Mutations in a minibinder against an MqsR family toxin

The target is a type II toxin-antitoxin system MqsR family toxin from Azospirillum.

Target sequence: MFLIEGCPSSWHVGDMSTKRKPTYALASFQAVVAHEIKSQGDNGVITGSAIKGARSIGLGIAQMGNVIASLTARHFNHSVTTIGNSKEWQDVYYFPYEDNLTIYIKFRADAVCEFRLLSFKEKDEGS

Starting binder sequence: SVVEQIKERILNIVDKGSATKEEMMELARLAAEGAKESGSPEQASFKEEMVRAIKANNFAGAMRAGRKILRFIKRNQ

Predicted structure:
């Protein structure tokens, strides 16, 4: 987060907190995703937004599962809070995939389906 | 347009999770048209990669080339 000297704090609409420590156990998330894919479940673990993001870079559900299963702690980048909910953390992982592609993966806990994969998409250069 | 047809075919294959050799060859033909329209050596190189993979019956390799073409299209829109 950046503060411009002399700017009123009221101009920082949509600010989010960040940290460099994972909120959630990666293995727990990986297990939930693997189960959802293997069972062909529609419990909401894999959101439409994540599917659309993966689709836009030519990856289907099977490849999403393989990538998520391949995540390690070293791929963790940061956590951010949800806009409007400073108590809800989202963990962000970057995964190097094929010829200069980096995949941005973001998920959070969910009271119903344990985890929700919110984003699975090409990482922006400035991220 | 050729660009939209390429995207549509790639996405259809992604949604199905498979493609026949004929479907991959039709995608490669569209990719060749796209490379010709753009004049891009980079796009032509991806098309050549796809053709080589199809001839080797390497569908994973052909899809890897397809993803490179998809990213090229996105970068140039």

Every gain or loss described here, like every structure, is computed rather than measured.

Briefly, what do Glu33 to Gln and Lys36 to Arg, both in the binder's second helix and without steady target contact, do for binding? They improve it, by prediction, and both are kept. The new residues make no lasting contact either, so contacts do not explain the gain.

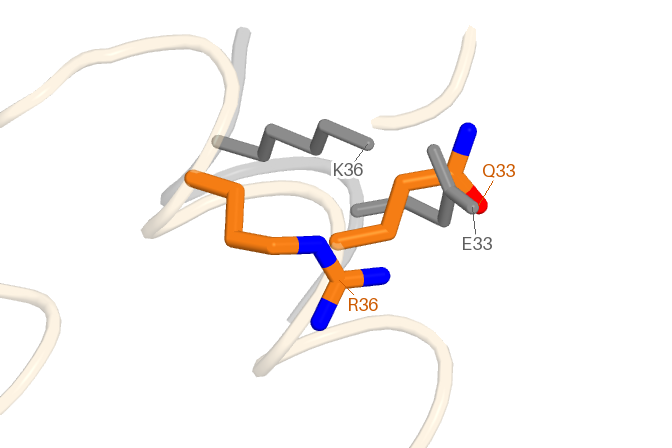
Glu33 to Gln and Lys36 to Arg, with old side chains gray and new ones orange; target residues, blue in close-ups, are too distant to appear here. Throughout, dashed lines are the polar contacts of just the one model drawn; some don't hold up in repeat predictions, and the text doesn't count them.

Is it good or bad for binding to change Arg64 to Tyr and Arg71 to Glu in the binder's fourth helix? Arg64 rests against target Glu98, while Arg71 hydrogen-bonds to the target's Asn100 backbone, touches Leu101 and forms a salt bridge with Glu122. Very bad, the prediction says, and the variant cannot be placed reliably on the target. Removing two positive charges and adding a negative one probably suits this acidic patch poorly.

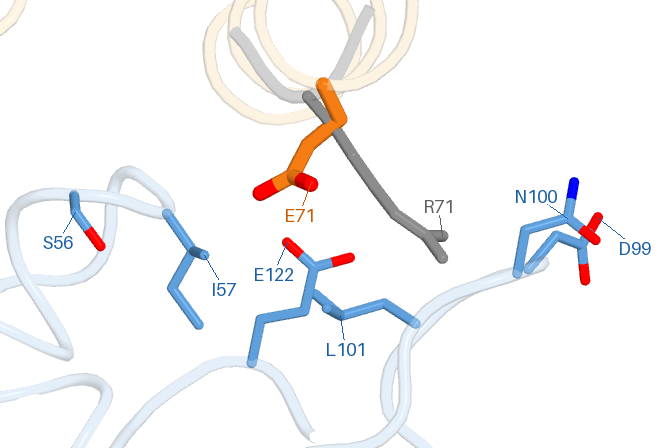
Arg71 to Glu, overlaid on the earlier design's pose, near target Asn100, Leu101 and Glu122.

In the computational model, does pairing Arg64 to Tyr with Arg67 to Phe tighten or loosen the complex? Binder Arg64 touches target Glu98, and binder Arg67 forms a salt bridge with it while lying across target Ile57, Gly58 and Leu59. The pair loosens the modelled complex greatly, leaving no dependable binding arrangement. Aromatic rings offer packing surface, but presumably cannot replace arginine's attraction to an acid.

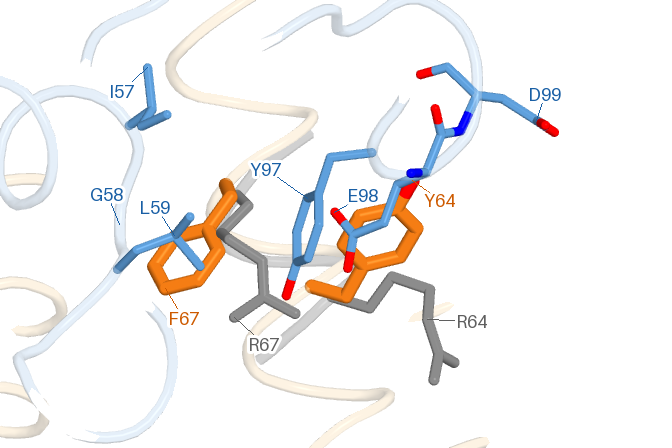
Arg64 to Tyr and Arg67 to Phe, overlaid on the earlier design's pose, near target Ile57, Leu59 and Glu98.

Is Lys21 to Pro, at a position in the binder's second helix with no steady target contact, harmful or helpful? Very helpful, by prediction, and it is carried forward. The proline also stays clear of the target, but binder Arg64 gains a salt bridge with target Asp99. Proline restricts the backbone and can suit the start of a helix, so it may help indirectly by steadying the fold.

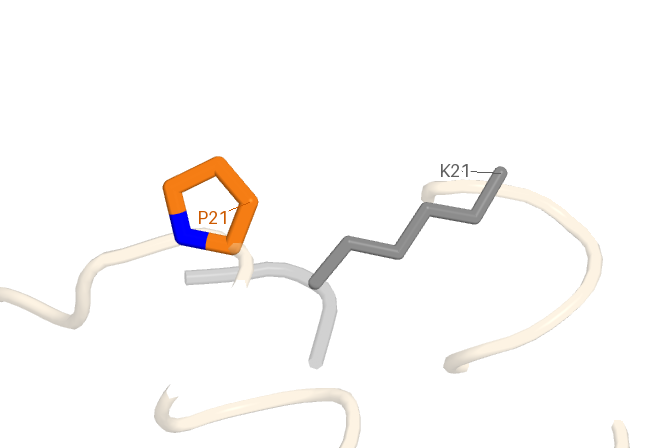
Lys21 to Pro, with no target residue near enough to draw.

Were the binder to carry Arg67 to His and Leu70 to Asp, how would it fare? Arg67 lies against target Ile57, Gly58, Leu59 and Tyr97 and pairs with Glu98, while Leu70 only grazes the target from Arg55 to Gly58. It is predicted to fare far worse than the best design so far, with no trustworthy placement. Histidine is shorter and mostly uncharged, and aspartate puts a charge near the target's nonpolar Ile57, so either could be responsible.

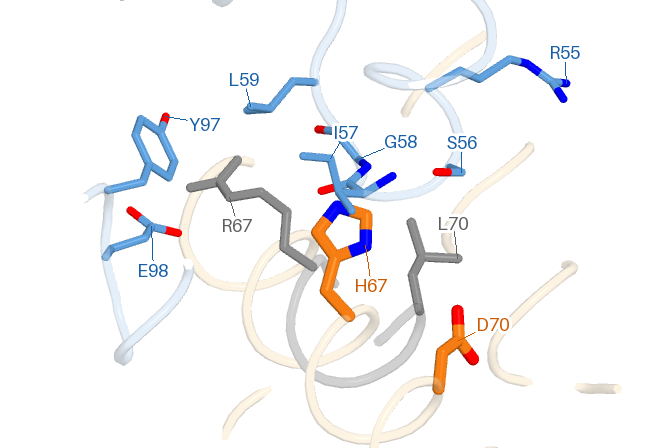
Arg67 to His and Leu70 to Asp, overlaid on the earlier design's pose, near target Ile57, Tyr97 and Glu98.

Are Ala60 to Asn and Lys74 to Arg, in the binder's fourth helix, good or bad for binding? Ala60 has no regular partner on the target, and Lys74 forms a salt bridge with target Glu122. Good, according to the prediction, and both are kept. Arg74 pairs with target Glu122 and Glu125, hydrogen-bonds to the Ser56 backbone and leans on Ile57. Its broad charged tip, able to serve several partners, plausibly explains the gain, though an indirect contribution from Asn60, which makes no steady contact, cannot be excluded.

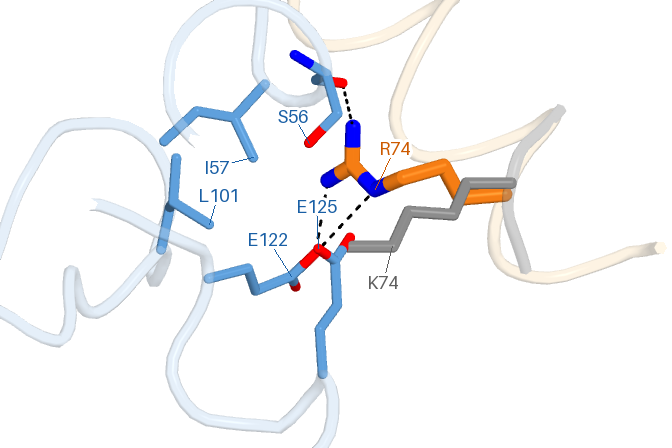
Lys74 to Arg among target Ser56, Ile57, Glu122 and Glu125.

In the model, do Val14 to Ile and Asp15 to Trp, in the binder's first helix, tighten or loosen the complex? Val14 sits against target Arg55, Gly58 and Leu59, and Asp15 forms a salt bridge with that arginine. They loosen the modelled complex severely, and the binder's position becomes uncertain. Added bulk, the loss of the charge pair, or both may be the cause.

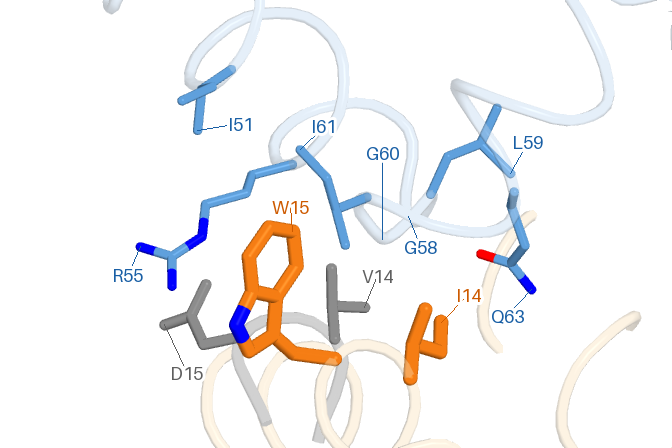
Val14 to Ile and Asp15 to Trp near target Arg55, Gly58 and Leu59.

Is Arg67 to Ile together with Arg71 to Lys harmful or helpful? Binder Arg67 spans the target's Ile57 to Leu59 stretch, Tyr97 and Glu98. Binder Arg71 hydrogen-bonds to the target backbone at Asp99 and Asn100, touches Leu101 and pairs with Glu122. Very harmful, in the prediction, which finds no convincing complex. Isoleucine cannot form a salt bridge, and lysine keeps the charge but may not reproduce arginine's hydrogen bonds.

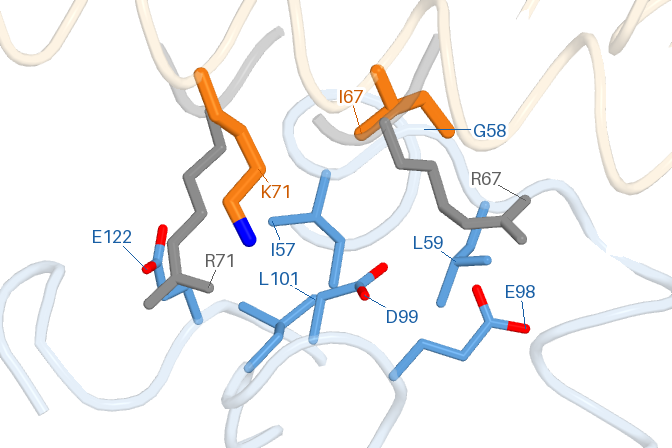
Arg67 to Ile and Arg71 to Lys, overlaid on the earlier design's pose, near target Glu98, Asp99 and Glu122.

How would the binder fare with Leu11 to Ile and Arg74 to Leu? Leu11, in the first helix, rests on target Arg55, and Arg74 engages target Ser56, Ile57, Glu122 and Glu125. Far worse than the best design so far, by prediction. Ile11 still meets Arg55, but Leu74 merely brushes Ser56 and Ile57. Although binder Arg71 now touches Ile57, the lost salt bridges and hydrogen bond probably matter more, and the change at position 11 may add to the cost.

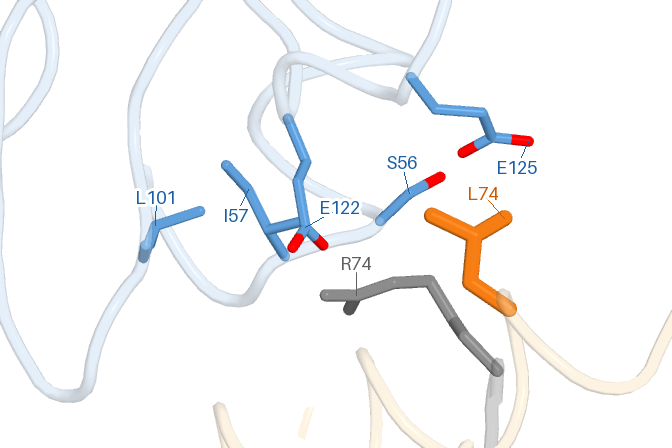
Arg74 to Leu among target Ser56, Ile57, Glu122 and Glu125.

Is Val14 to Tyr alone good or bad for binding, given that this binder valine lies against target Arg55, Gly58 and Leu59? Very bad, as computed, with no well-defined way of docking. Both variants that enlarge this residue fare poorly, suggesting little spare room against the target's loop.

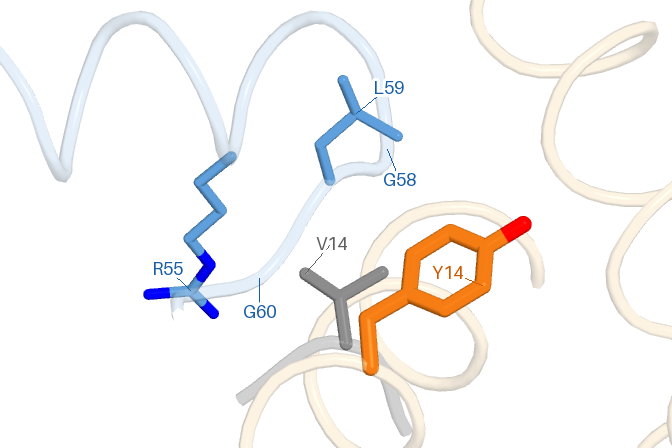
Val14 to Tyr beside target Arg55, Gly58, Leu59 and Gly60.

Do Arg67 to Ile and Arg74 to Ser tighten or loosen the modelled complex? Both binder arginines touch target Ile57, the former pairing with target Glu98 and the latter with Glu122 and Glu125. The predicted complex is much looser, and its geometry is unreliable. Short, neutral side chains would give up all these salt bridges, which is a likely reason.

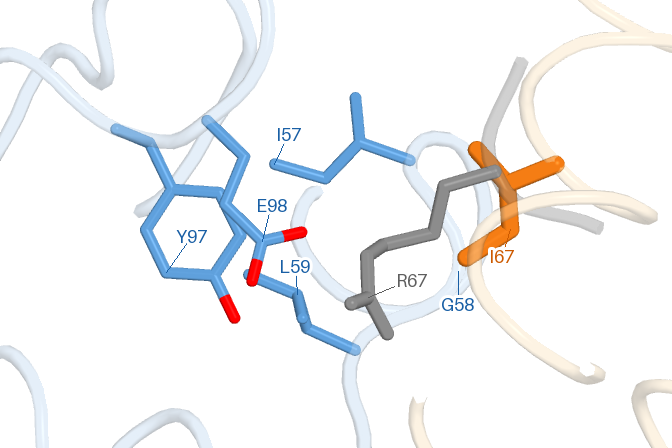
Arg67 to Ile, overlaid on the earlier design's pose, near target Ile57, Tyr97 and Glu98.

Are Gln43 to Leu and Asn76 to His, in the binder's third and fourth helices and without steady target contact, harmful or helpful? Harmful, the prediction suggests. Neither new residue engages the target, yet binder Arg74 loses its contacts with target Ser56 and Ile57, and binder Arg75 loses a salt bridge with target Glu122. The mutations may shift how the fourth helix sits.

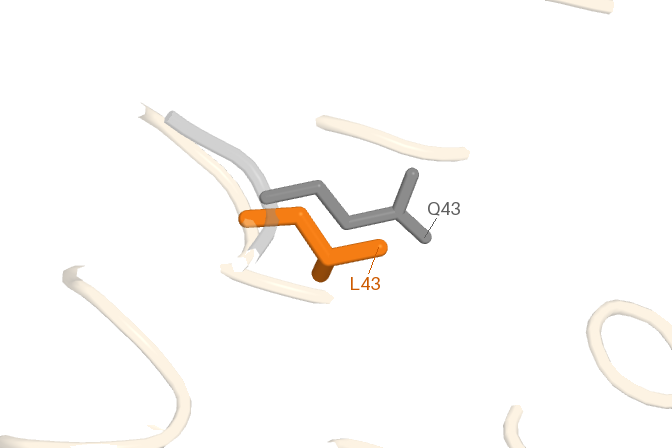
Gln43 to Leu, with no target residue near enough to draw.

Were the binder to carry Asp15 to Gln, replacing a residue that touches target Arg55 and forms a salt bridge with it, how would it fare? It is expected to do far worse than the best design so far. Gln15 still touches Arg55 and hydrogen-bonds to it, and binder Arg71 now rests against target Asn100, but binder Arg64 and Lys68 lose their salt bridges with target Asp99. A neutral hydrogen bond seems a poor substitute for the charge pair, which may help position the whole binder.

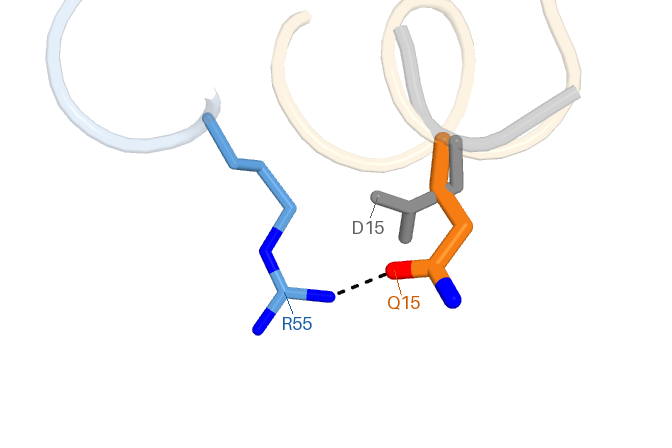
Asp15 to Gln beside target Arg55.

Is Lys68 to Val good or bad for binding, where the lysine of the binder's fourth helix touches target Asp99 and pairs with its charge? Bad, by prediction. Valine makes no steady target contact, binder Arg64 lets go of target Glu98 and Asp99, and binder Arg67 leaves target Ile57. New hydrogen bonds from binder Arg74 and Arg75 to target Ser56 and Asn100 apparently do not compensate. The position seems to need reach and positive charge.

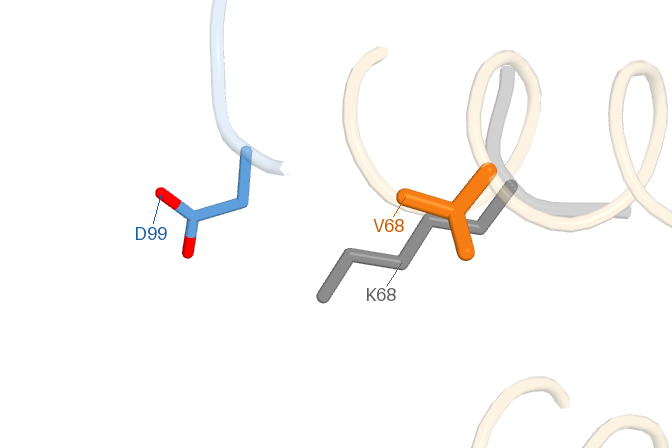
Lys68 to Val beside target Asp99.

In the model, do Leu11 to Trp and Lys68 to Arg tighten or loosen the complex? Binder Leu11 touches target Arg55, and binder Lys68 pairs with target Asp99. They loosen the modelled complex greatly. Arg68 keeps the salt bridge, and Trp11 spreads over target Ile51, Arg55, Leu59, Gly60 and Ile61. However, binder Asp15 no longer nestles against Arg55, and binder Arg64 loses its bridge to Asp99. The large ring may gain contacts at the expense of the overall fit, though neither mutation is tested alone.

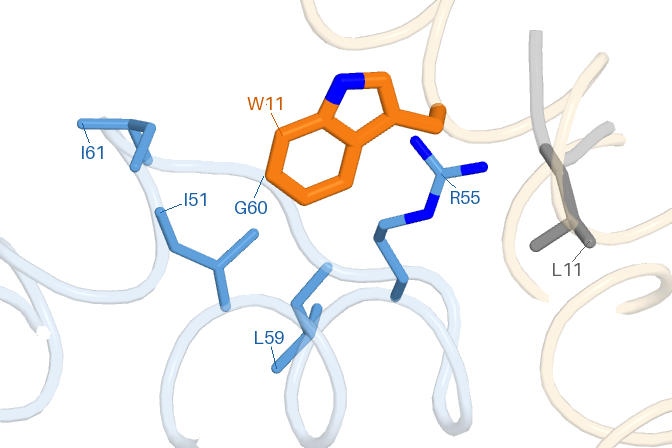
Leu11 to Trp near target Ile51, Arg55, Leu59 and Ile61.

Is Lys68 to His with Arg74 to Thr harmful or helpful? Binder Lys68 pairs with target Asp99, and binder Arg74 reaches target Ser56, Ile57, Glu122 and Glu125. Harmful, as computed. His68 only skims Asp99 and Thr74 hardly reaches Ser56, although binder Arg71 gains contact with Ile57. The missing salt bridges are again the probable cause.

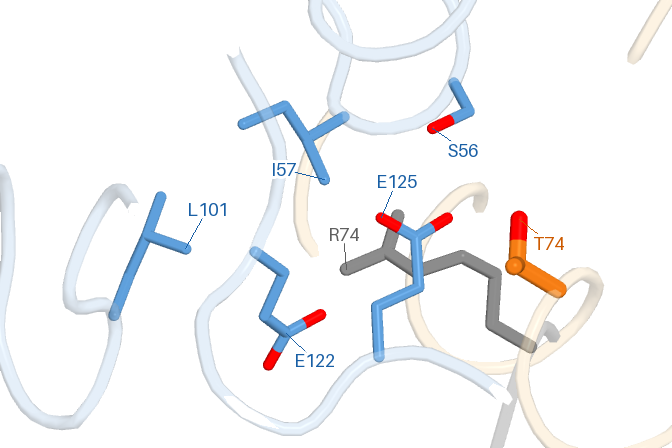
Arg74 to Thr among target Ser56, Ile57, Glu122 and Glu125.

How would the binder fare with Arg71 to Tyr, replacing an arginine that bonds to the target's Asp99 and Asn100 backbone, touches Leu101 and pairs with Glu122? Worse than the best design so far, the prediction indicates. Tyr71 simply rests on Asn100. Binder Arg64 and Lys68 each lose a contact with Asp99, and binder Arg67 trades packing against target Ile57 for packing against Glu98. Tyrosine probably lacks the charge and hydrogen-bond donors that suit this loop.

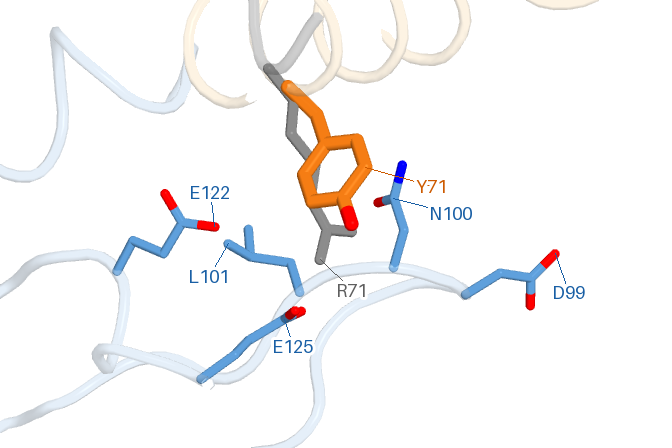
Arg71 to Tyr near target Asp99, Asn100, Leu101 and Glu122.

Which design is best overall? It carries Lys21 to Pro, Glu33 to Gln, Lys36 to Arg, Ala60 to Asn and Lys74 to Arg. It is predicted to bind far better than the starting design, and its interface is modelled with confidence.

Final binder sequence: SVVEQIKERILNIVDKGSATPEEMMELARLAAQGARESGSPEQASFKEEMVRAIKANNFNGAMRAGRKILRFIRRNQ

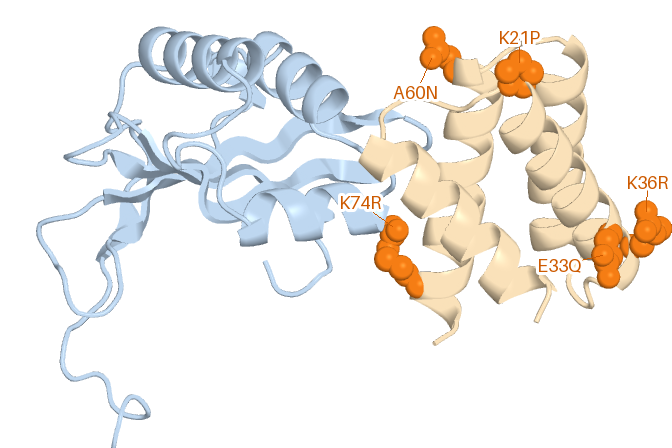
The whole final complex, with the target pale blue, the binder pale orange and the side chains that differ from the start as orange spheres.

What does this target want from a binder? The predictions favor long, positive side chains along the binder's fourth helix. Arg64, Arg67 and Lys68 face target Glu98 and Asp99, while Arg71, Arg74 and Arg75 gather around target Glu122, with Arg74 also reaching Glu125. Arginine seems especially apt at binder positions 67, 71 and 74, where it combines charge pairing with packing and, at the latter two, hydrogen bonds to the target backbone. On the first helix, the predictions favor a negative Asp15 opposite target Arg55 and modest nonpolar residues, Leu11 and Val14, beside it.

They disfavor neutralizing or reversing these charges and placing large rings at binder positions 11 and 14, though much of that evidence comes from paired mutations. Positions away from the interface also deserve attention: changes there move predicted binding in both directions, and proline at binder position 21 brings a large computed gain on its own.